User: Which surface does this minibinder cover on its target, a MalT-like TPR region domain-containing protein from sordariomyceta?

Target: MAQSSEAVRYSQGNKNIGAARDFPWEHAVPQNRFWDDLPFTVGRNFLSLFGADEQPPPSFDDAQSGALSKTEKLQLLLKILRERLATKEADAAPQTFYDVDYEAWNKTWLAIAGIQHELGDAAEEETLRMLIERRKDPSNLSHLHSLCGVLLNQGRYREAETSEVAVREWLDGKLGRESPQALAARRMIAQAVWMQGRRAEAEQLMEEVGRIIERTADDSPYAVYRDQQREMTDELWEKLRKEDDG

Starting binder: MPKTNSQILRYLLRYVPISRKTRRQIRRMLEFVAKLGEEGYEDLAAESLERFVEVILKQVKRENS

Backbone model:
Amino acid sequence: MAQSSEAVRYSQGNKNIGAARDFPWEHAVPQNRFWDDLPFTVGRNFLSLFGADEQPPPSFDDAQSGALSKTEKLQLLLKILRERLATKEADAAPQTFYDVDYEAWNKTWLAIAGIQHELGDAAEEETLRMLIERRKDPSNLSHLHSLCGVLLNQGRYREAETSEVAVREWLDGKLGRESPQALAARRMIAQAVWMQGRRAEAEQLMEEVGRIIERTADDSPYAVYRDQQREMTDELWEKLRKEDDG
Amino acid sequence: MPKTNSQILRYLLRYVPISRKTRRQIRRMLEFVAKLGEEGYEDLAAESLERFVEVILKQVKRENS
């Protein structure tokens, strides 16, 4: 899922206390400040690449890791990913990694994009545009959603709006209008619209977000997010009014 | 040792005094993300579960304060 200003962080208090059964798609996260401070998707996308039969990636739990800055740790992860790509390309020759194992290729590049994002690396946009262009499922708009976050951060509001409308429609269909992800897409559209000067339209969009939040049925799995979604919506309004005051 | 979000939630169900409402919310979310993962939306399931743990831990803290 997209790496936006609303990205979810890894939870506090992540301790193994019981024998609860894991889902096959879950990945354990080292419990330290480095991993706790990353957006969830950045950490998960990196950690998911390594199977049980492979050399484990750095956890950054040891004393030697204490000497590395956050930037140095991110650069090490990126180096590991680039070496992984080189190995996979060599193993696939004379075919390409893409041709042999699209899923692994896509996951590896998505992890690279996440690290590029955390580093503030301008190459993030190029990586995301490649992922979009080469996707095998044209209906999957997760990479486009990530690109919209980049576009918003750069002030490219019209392009962000156009792209995120498509993402919103996709998320509405996959998860429902009441999902946190679909609500986030609506807030991103409202931000883009507001920053283009279309304030009345942005207000209508934000009122729609509020209406969806309040009308979510109590028996919906999404009802538990109501307070969180209110807070996120209020925080966006505070941000937008503050920027407009300049 | 690293932990998963489902392990955290199952710990809450088994060992922590939480309200009937909170127990229902946890069980319902675990069922929801299990179905989402079975339908092939593993990334969305994982993100949804992470968002839920963030919210539910705050709720449990309030119930036990």
């Amino acid at each position: 899922m997209a790496q936006s200003s609303e990205a979810v962080r890894y939870s506090q208090g992540n301790k193994n206390i019981g024998a609860a059964r894991d889902f096959p798609w879950e990945h354990a996260v080292p419990q330290n400040r480095f991993w706790d401070d990353l957006p969830f998707t950045v950490g998960r996308n990196f950690l998911s690449l390594f199977g049980a039969d492979e050399q484990p990636p750095p956890s950054f739990d040891d004393a030697q890791s204490g000497a590395l800055s956050k930037t140095e740790k991110l650069q090490l992860l990126l180096k590991i990913l680039r070496e992984r790509l080189a190995t996979k390309e060599a193993d696939a020759a004379p075919q390409t990694f893409y041709d042999v194992d699209y899923e692994a290729w896509n996951k590896t590049w998505l992890a690279i994009a996440g690290i590029q994002h955390e580093l503030g690396d301008a190459a993030e946009e190029e990586t995301l545009r490649m992922l979009i262009e080469r996707r095998k499922d044209p209906s999957n708009l997760s990479h486009l959603h990530s690109l919209c976050g980049v576009l918003l951060n750069q002030g490219r509001y019209r392009e962000a709006e156009t792209s995120e409308v498509a993402v919103r429609e996709w998320l509405d269909g996959k998860l429902g209008r009441e999902s946190p992800q679909a609500l986030a897409a609506r807030r991103m559209i409202a931000q883009a619209v507001w920053m283009q000067g279309r304030r009345a339209e942005a207000e209508q969009l934000m009122e729609e977000v509020g209406r969806i939040i309040e009308r979510t049925a109590d028996d919906s799995p999404y009802a538990v997010y109501r307070d969180q979604q209110r807070e996120m919506t209020d925080e966006l309004w505070e941000k937008l009014r503050k920027e407009d005051d300049g | 040792m690293p932990k998963t979000n489902s392990q955290i939630l199952r710990y809450l169900l088994r060992y922590v005094p939480i309200s009937r409402k909170t127990r229902r919310q946890i069980r319902r979310m675990l069922e929801f993300v299990a179905k989402l993962g079975e339908e092939g939306y593993e990334d969305l399931a994982a993100e949804s579960l992470e968002r839920f743990v963030e919210v539910i831990l705050k709720q449990v803290k309030r119930e036990n304060s």

Expert: Its three helices cover a loop near the target's N-terminus, including D22, F23 and W25, and helical patches around target R44, K174 and Y225. All structures and binding effects here are predicted, not measured. Each design is compared with the working design, the best so far, and its edits carry forward only if it improves on that.

User: How does affinity compare with Q25M and E50P?

Expert: Predicted affinity is far lower. Binder M25 still meets target V224, and P50 keeps target F40 while adding V8. Proline probably disrupts helix 3, though its effect isn't isolated.

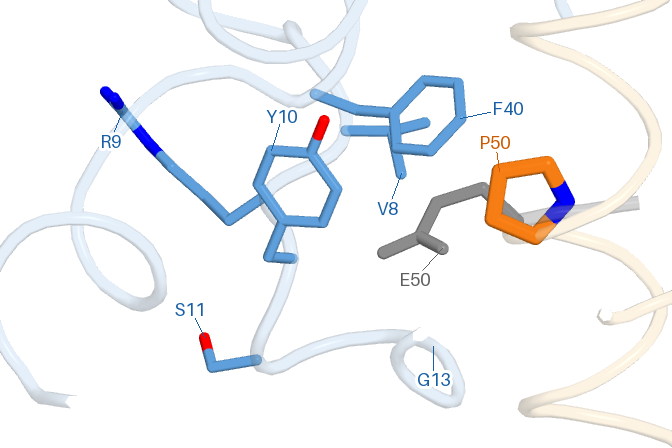
E50P near target V8 and F40, with the old side chain gray, the new orange and target residues blue. The close-ups each come from a single predicted structure, whose polar contacts are dashed; the text counts only contacts that most of the models share.

User: What should I expect from I8N and M29N?

Expert: Essentially no effect on predicted binding. Position 8 has no lasting target contact either way. Binder M29 lies against target P221 and Y225, whereas N29 only grazes Y225, suggesting the methionine is dispensable.

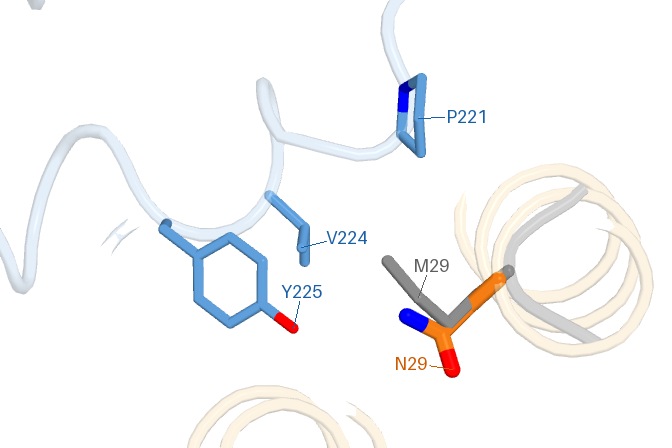
M29N beside target P221 and Y225.

User: Do K3R and E47L enhance affinity?

Expert: No, predicted affinity is comparable. Binder position 3 stays peripheral. Position 47 trades a hydrogen bond to target Q181 for nonpolar contact with F40, perhaps an even exchange.

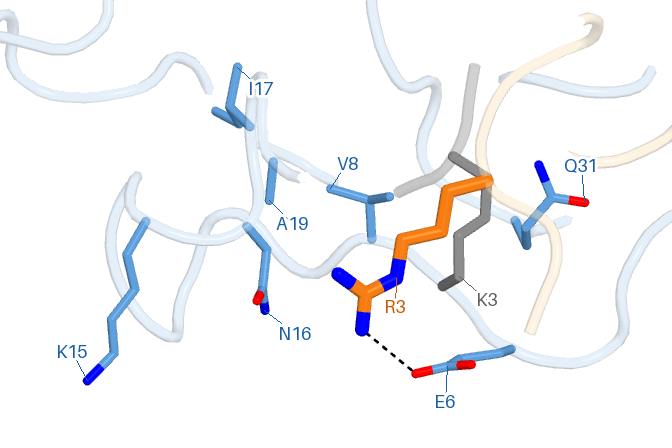
K3R near target N16, A19 and Q31.

User: How would a version with A46V and L57Y compare?

Expert: Its modelled affinity is roughly unchanged. Valine meets the same target residues as alanine, W25, F40 and R44, although the binder shifts. Position 57 stays off the interface.

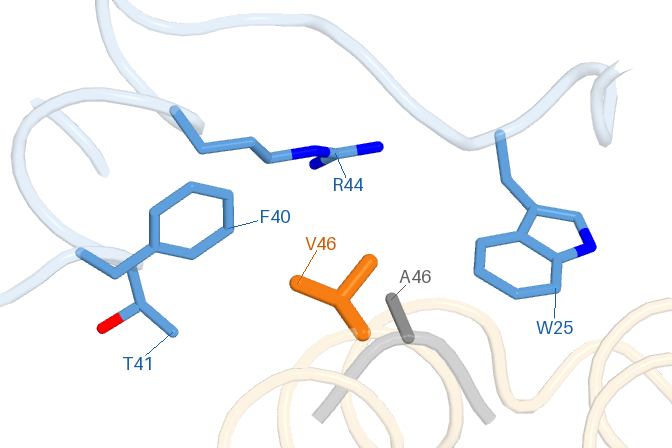
A46V among target W25, F40 and R44.

User: What is the expected effect of E50G and Q59R?

Expert: They are expected to diminish binding. Glycine gives up most of the contact with target F40 and may loosen helix 3. It is the likelier cause, since either residue at 59 merely brushes target V224.

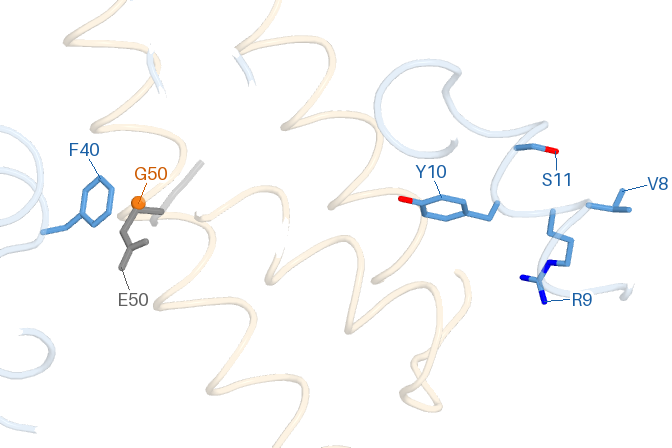
E50G beside target F40.

User: Is affinity enhanced by M29E and E39Q?

Expert: Yes, predicted affinity rises, and both helix 2 edits enter the working design. Binder Q39 hydrogen-bonds to target K174, where E39 had no stable partner. Binder E29 gives up methionine's contact with target P221 and only skims Y225. The new bond is a plausible explanation, but neither edit is tested alone.

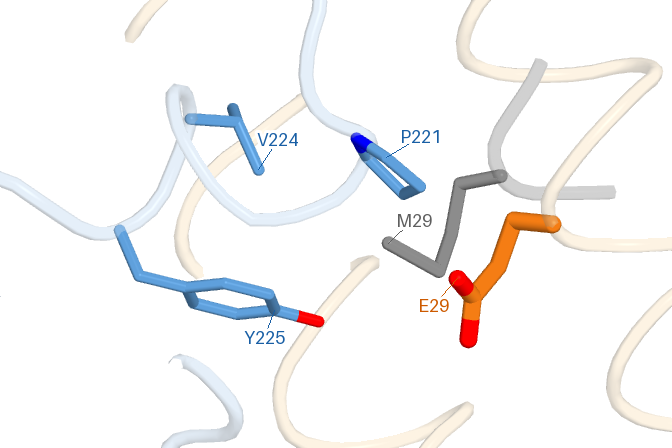
M29E near target P221 and Y225.

User: How do Y41L and E54N compare with that?

Expert: Computed affinity is similar. In the binder's loop, leucine retains tyrosine's contact with target K174 but loses N140 and W170. Position 54 loses a faint touch on target Q228. Binder Q39's hydrogen bond also disappears, so the contacts don't explain this tolerance.

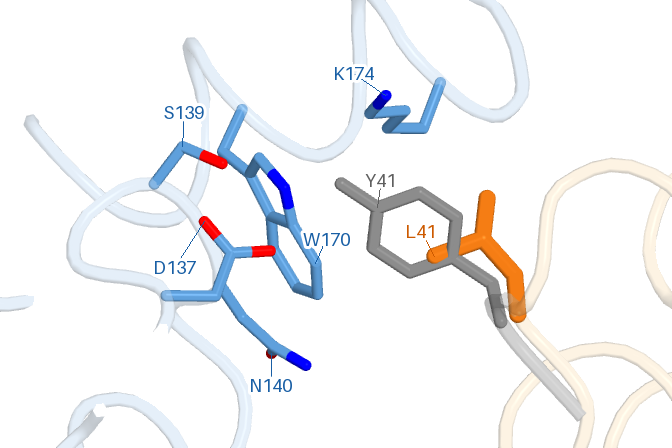
Y41L beside target N140, W170 and K174.

User: What should D43E and R51L do?

Expert: They are expected to enhance binding, and both helix 3 edits join the working design. Position 43 exchanges a salt bridge with target R44 for packing against L110, while L51 sits more loosely on target P180 than arginine did. The binder shifts, possibly to a better fit, but these contacts don't clearly explain the gain.

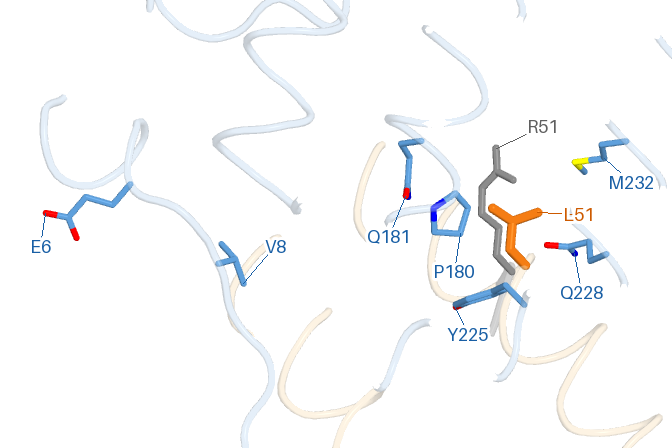
R51L near target P180, Y225 and Q228.

User: Do Q39K and V55F raise affinity?

Expert: No, predicted affinity drops sharply. Binder K39 loses glutamine's contacts with target S4 and K174, perhaps through repulsion between the lysines. Binder V55 nestles against target V224, Y225 and Q228; the bulkier phenylalanine meets D227, Q228 and E231 as the binder moves. Either edit could be responsible.

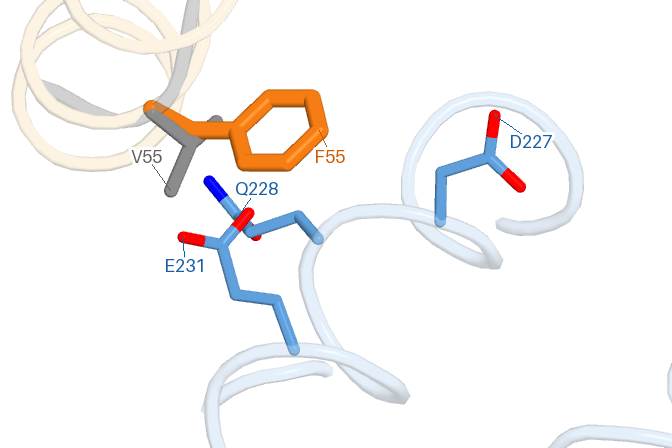
V55F near target D227, Q228 and E231, with the old binder laid onto the new pose.

User: Suppose the edits are R28L and L36W?

Expert: Modelled affinity is much lower. On helix 2, L28 loses arginine's contacts with target S11, Q12, G13 and P221. Binder W36 keeps target L175 but swaps V8 for K174. Its bulk may drive the accompanying shift, in which binder S48 loses its hydrogen bond to target Q181.

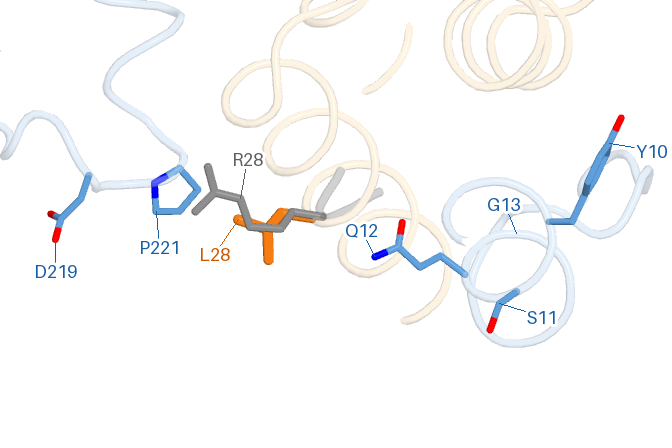
R28L beside target S11, Q12, G13 and P221.

User: What effect is expected from E43N and A46N?

Expert: Binding is expected to weaken. Binder N43 leaves target L110 and hydrogen-bonds to R44. Binder N46 keeps target W25 and R44 and adds F40, but burying an amide against aromatic rings may be costly.

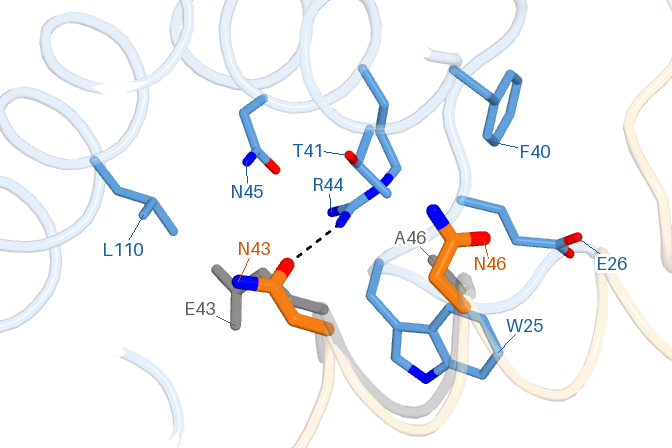
A46N and E43N near target W25, R44 and L110.

User: Does the design with R27A and V33L bind more tightly?

Expert: No, it is predicted to bind comparably. Binder A27 keeps target G13 and adds I17, while L33 retains target W25 but loses F23. Gains and losses across the interface may cancel.

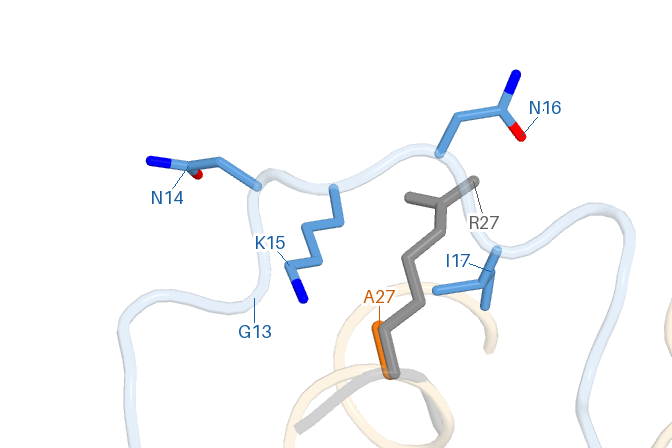
R27A beside target G13 and I17.

User: Where do R10Y and R24S leave affinity?

Expert: About level, by prediction. On helix 1, arginine's salt bridge to target D22 and hydrogen bond to the R21 backbone give way to tyrosine packing against target I17 and A20, which may compensate. Position 24 stays marginal, near target Q12.

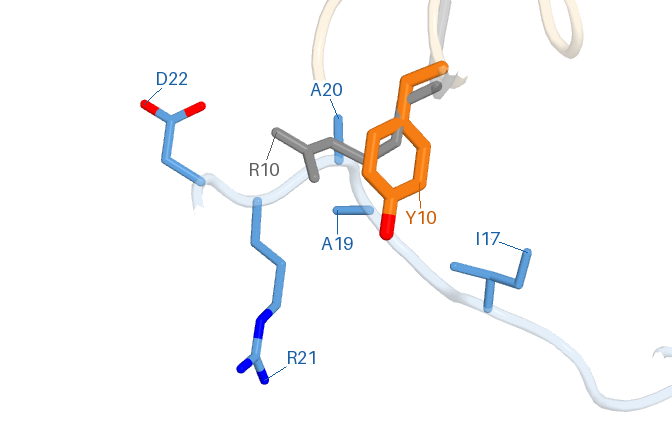
R10Y near target I17, A20, R21 and D22.

User: What should R28D and K35Q do to binding?

Expert: No real change is expected. Binder D28 loses arginine's packing and just brushes target Y10. Binder Q35 keeps target V8 but loses a hydrogen bond to the R9 backbone. Arginine 28 thus looks dispensable, pointing toward L36W in the earlier pair, although leucine at 28 could carry its own cost.

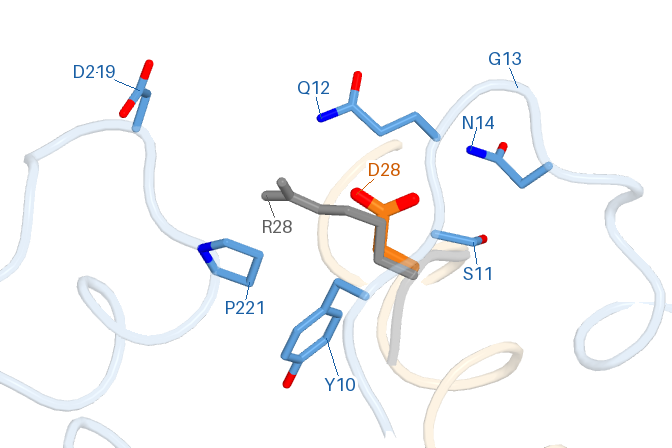
R28D near target Y10, S11, Q12 and P221.

User: Do K35W and Q39Y improve affinity?

Expert: No, computed affinity is greatly diminished. Binder W35 only grazes target A7 and V8, losing the bond to R9, and Y39 loses target S4 and K174. Since glutamine is tolerated at 35 without that bond, aromatic bulk or the loss of binder Q39 seems the likelier cause.

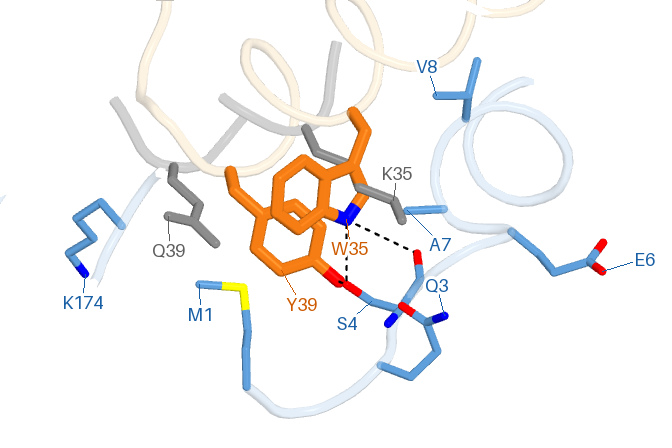
K35W and Q39Y near target S4, V8 and K174.

User: How does R28D compare when paired with A46S?

Expert: Predicted affinity is comparable to the working design's. Binder D28 again gives up arginine's contacts, while serine, nearly as small as alanine, stays against target W25 and R44.

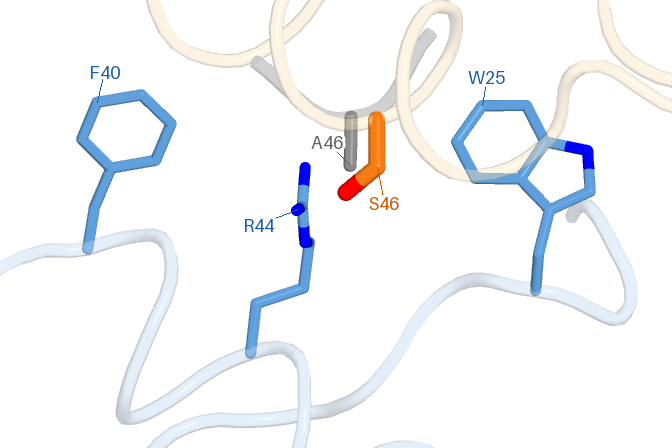
A46S among target W25, F40 and R44.

User: What do you expect from E29F and Q39R?

Expert: Much weaker predicted binding. Binder E29 hydrogen-bonds to target Y10 in the working design; phenylalanine rests on target Y225 instead, and the binder shifts. Binder R39 loses target S4 and the bond to K174, whose charge may repel it. The two effects can't be separated.

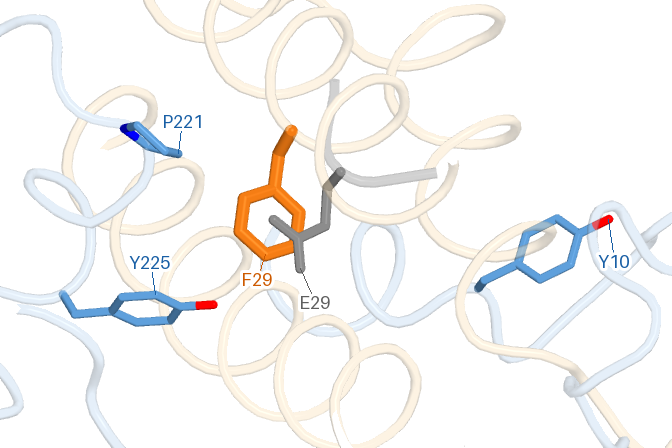
E29F near target Y10, P221 and Y225.

User: Which design comes out best overall?

Expert: The one carrying M29E, E39Q, D43E and R51L, predicted to bind far better than the start, with a confidently modelled interface.

Final binder: MPKTNSQILRYLLRYVPISRKTRRQIRRELEFVAKLGEQGYEELAAESLELFVEVILKQVKRENS

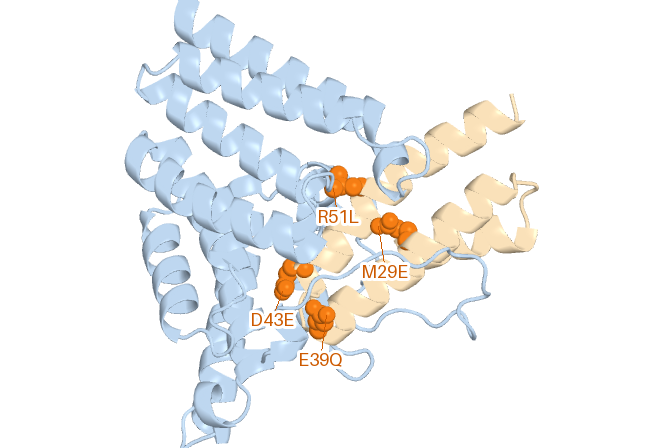
The final complex, with the target pale blue, the binder pale orange and side chains changed from the start as orange spheres.

User: What does this target want from a binder?

Expert: The predictions favor a nonpolar face: binder L30, V33, A34, A45 and L49 over target F23 and W25, binder F32, L36 and L44 on target L175, and binder F52 and V55 on target V224 and Y225. Around it, binder helix 1 hydrogen-bonds to target D22 and E26, and binder S48 to target Q181.

They also favor glutamine at 39, facing target K174, together with glutamates at 29 and 43 and leucine at 51. Every design replacing Q39 fares far worse, though always alongside another edit. Compact side chains suit position 46, while 10, 27 and 28 tolerate some very different residues.

With the caveat that all edits come in pairs, the predictions argue against proline or glycine at 50, positive or aromatic residues at 39, asparagines at 43 and 46 together, and large aromatics at 29, 35, 36 and 55.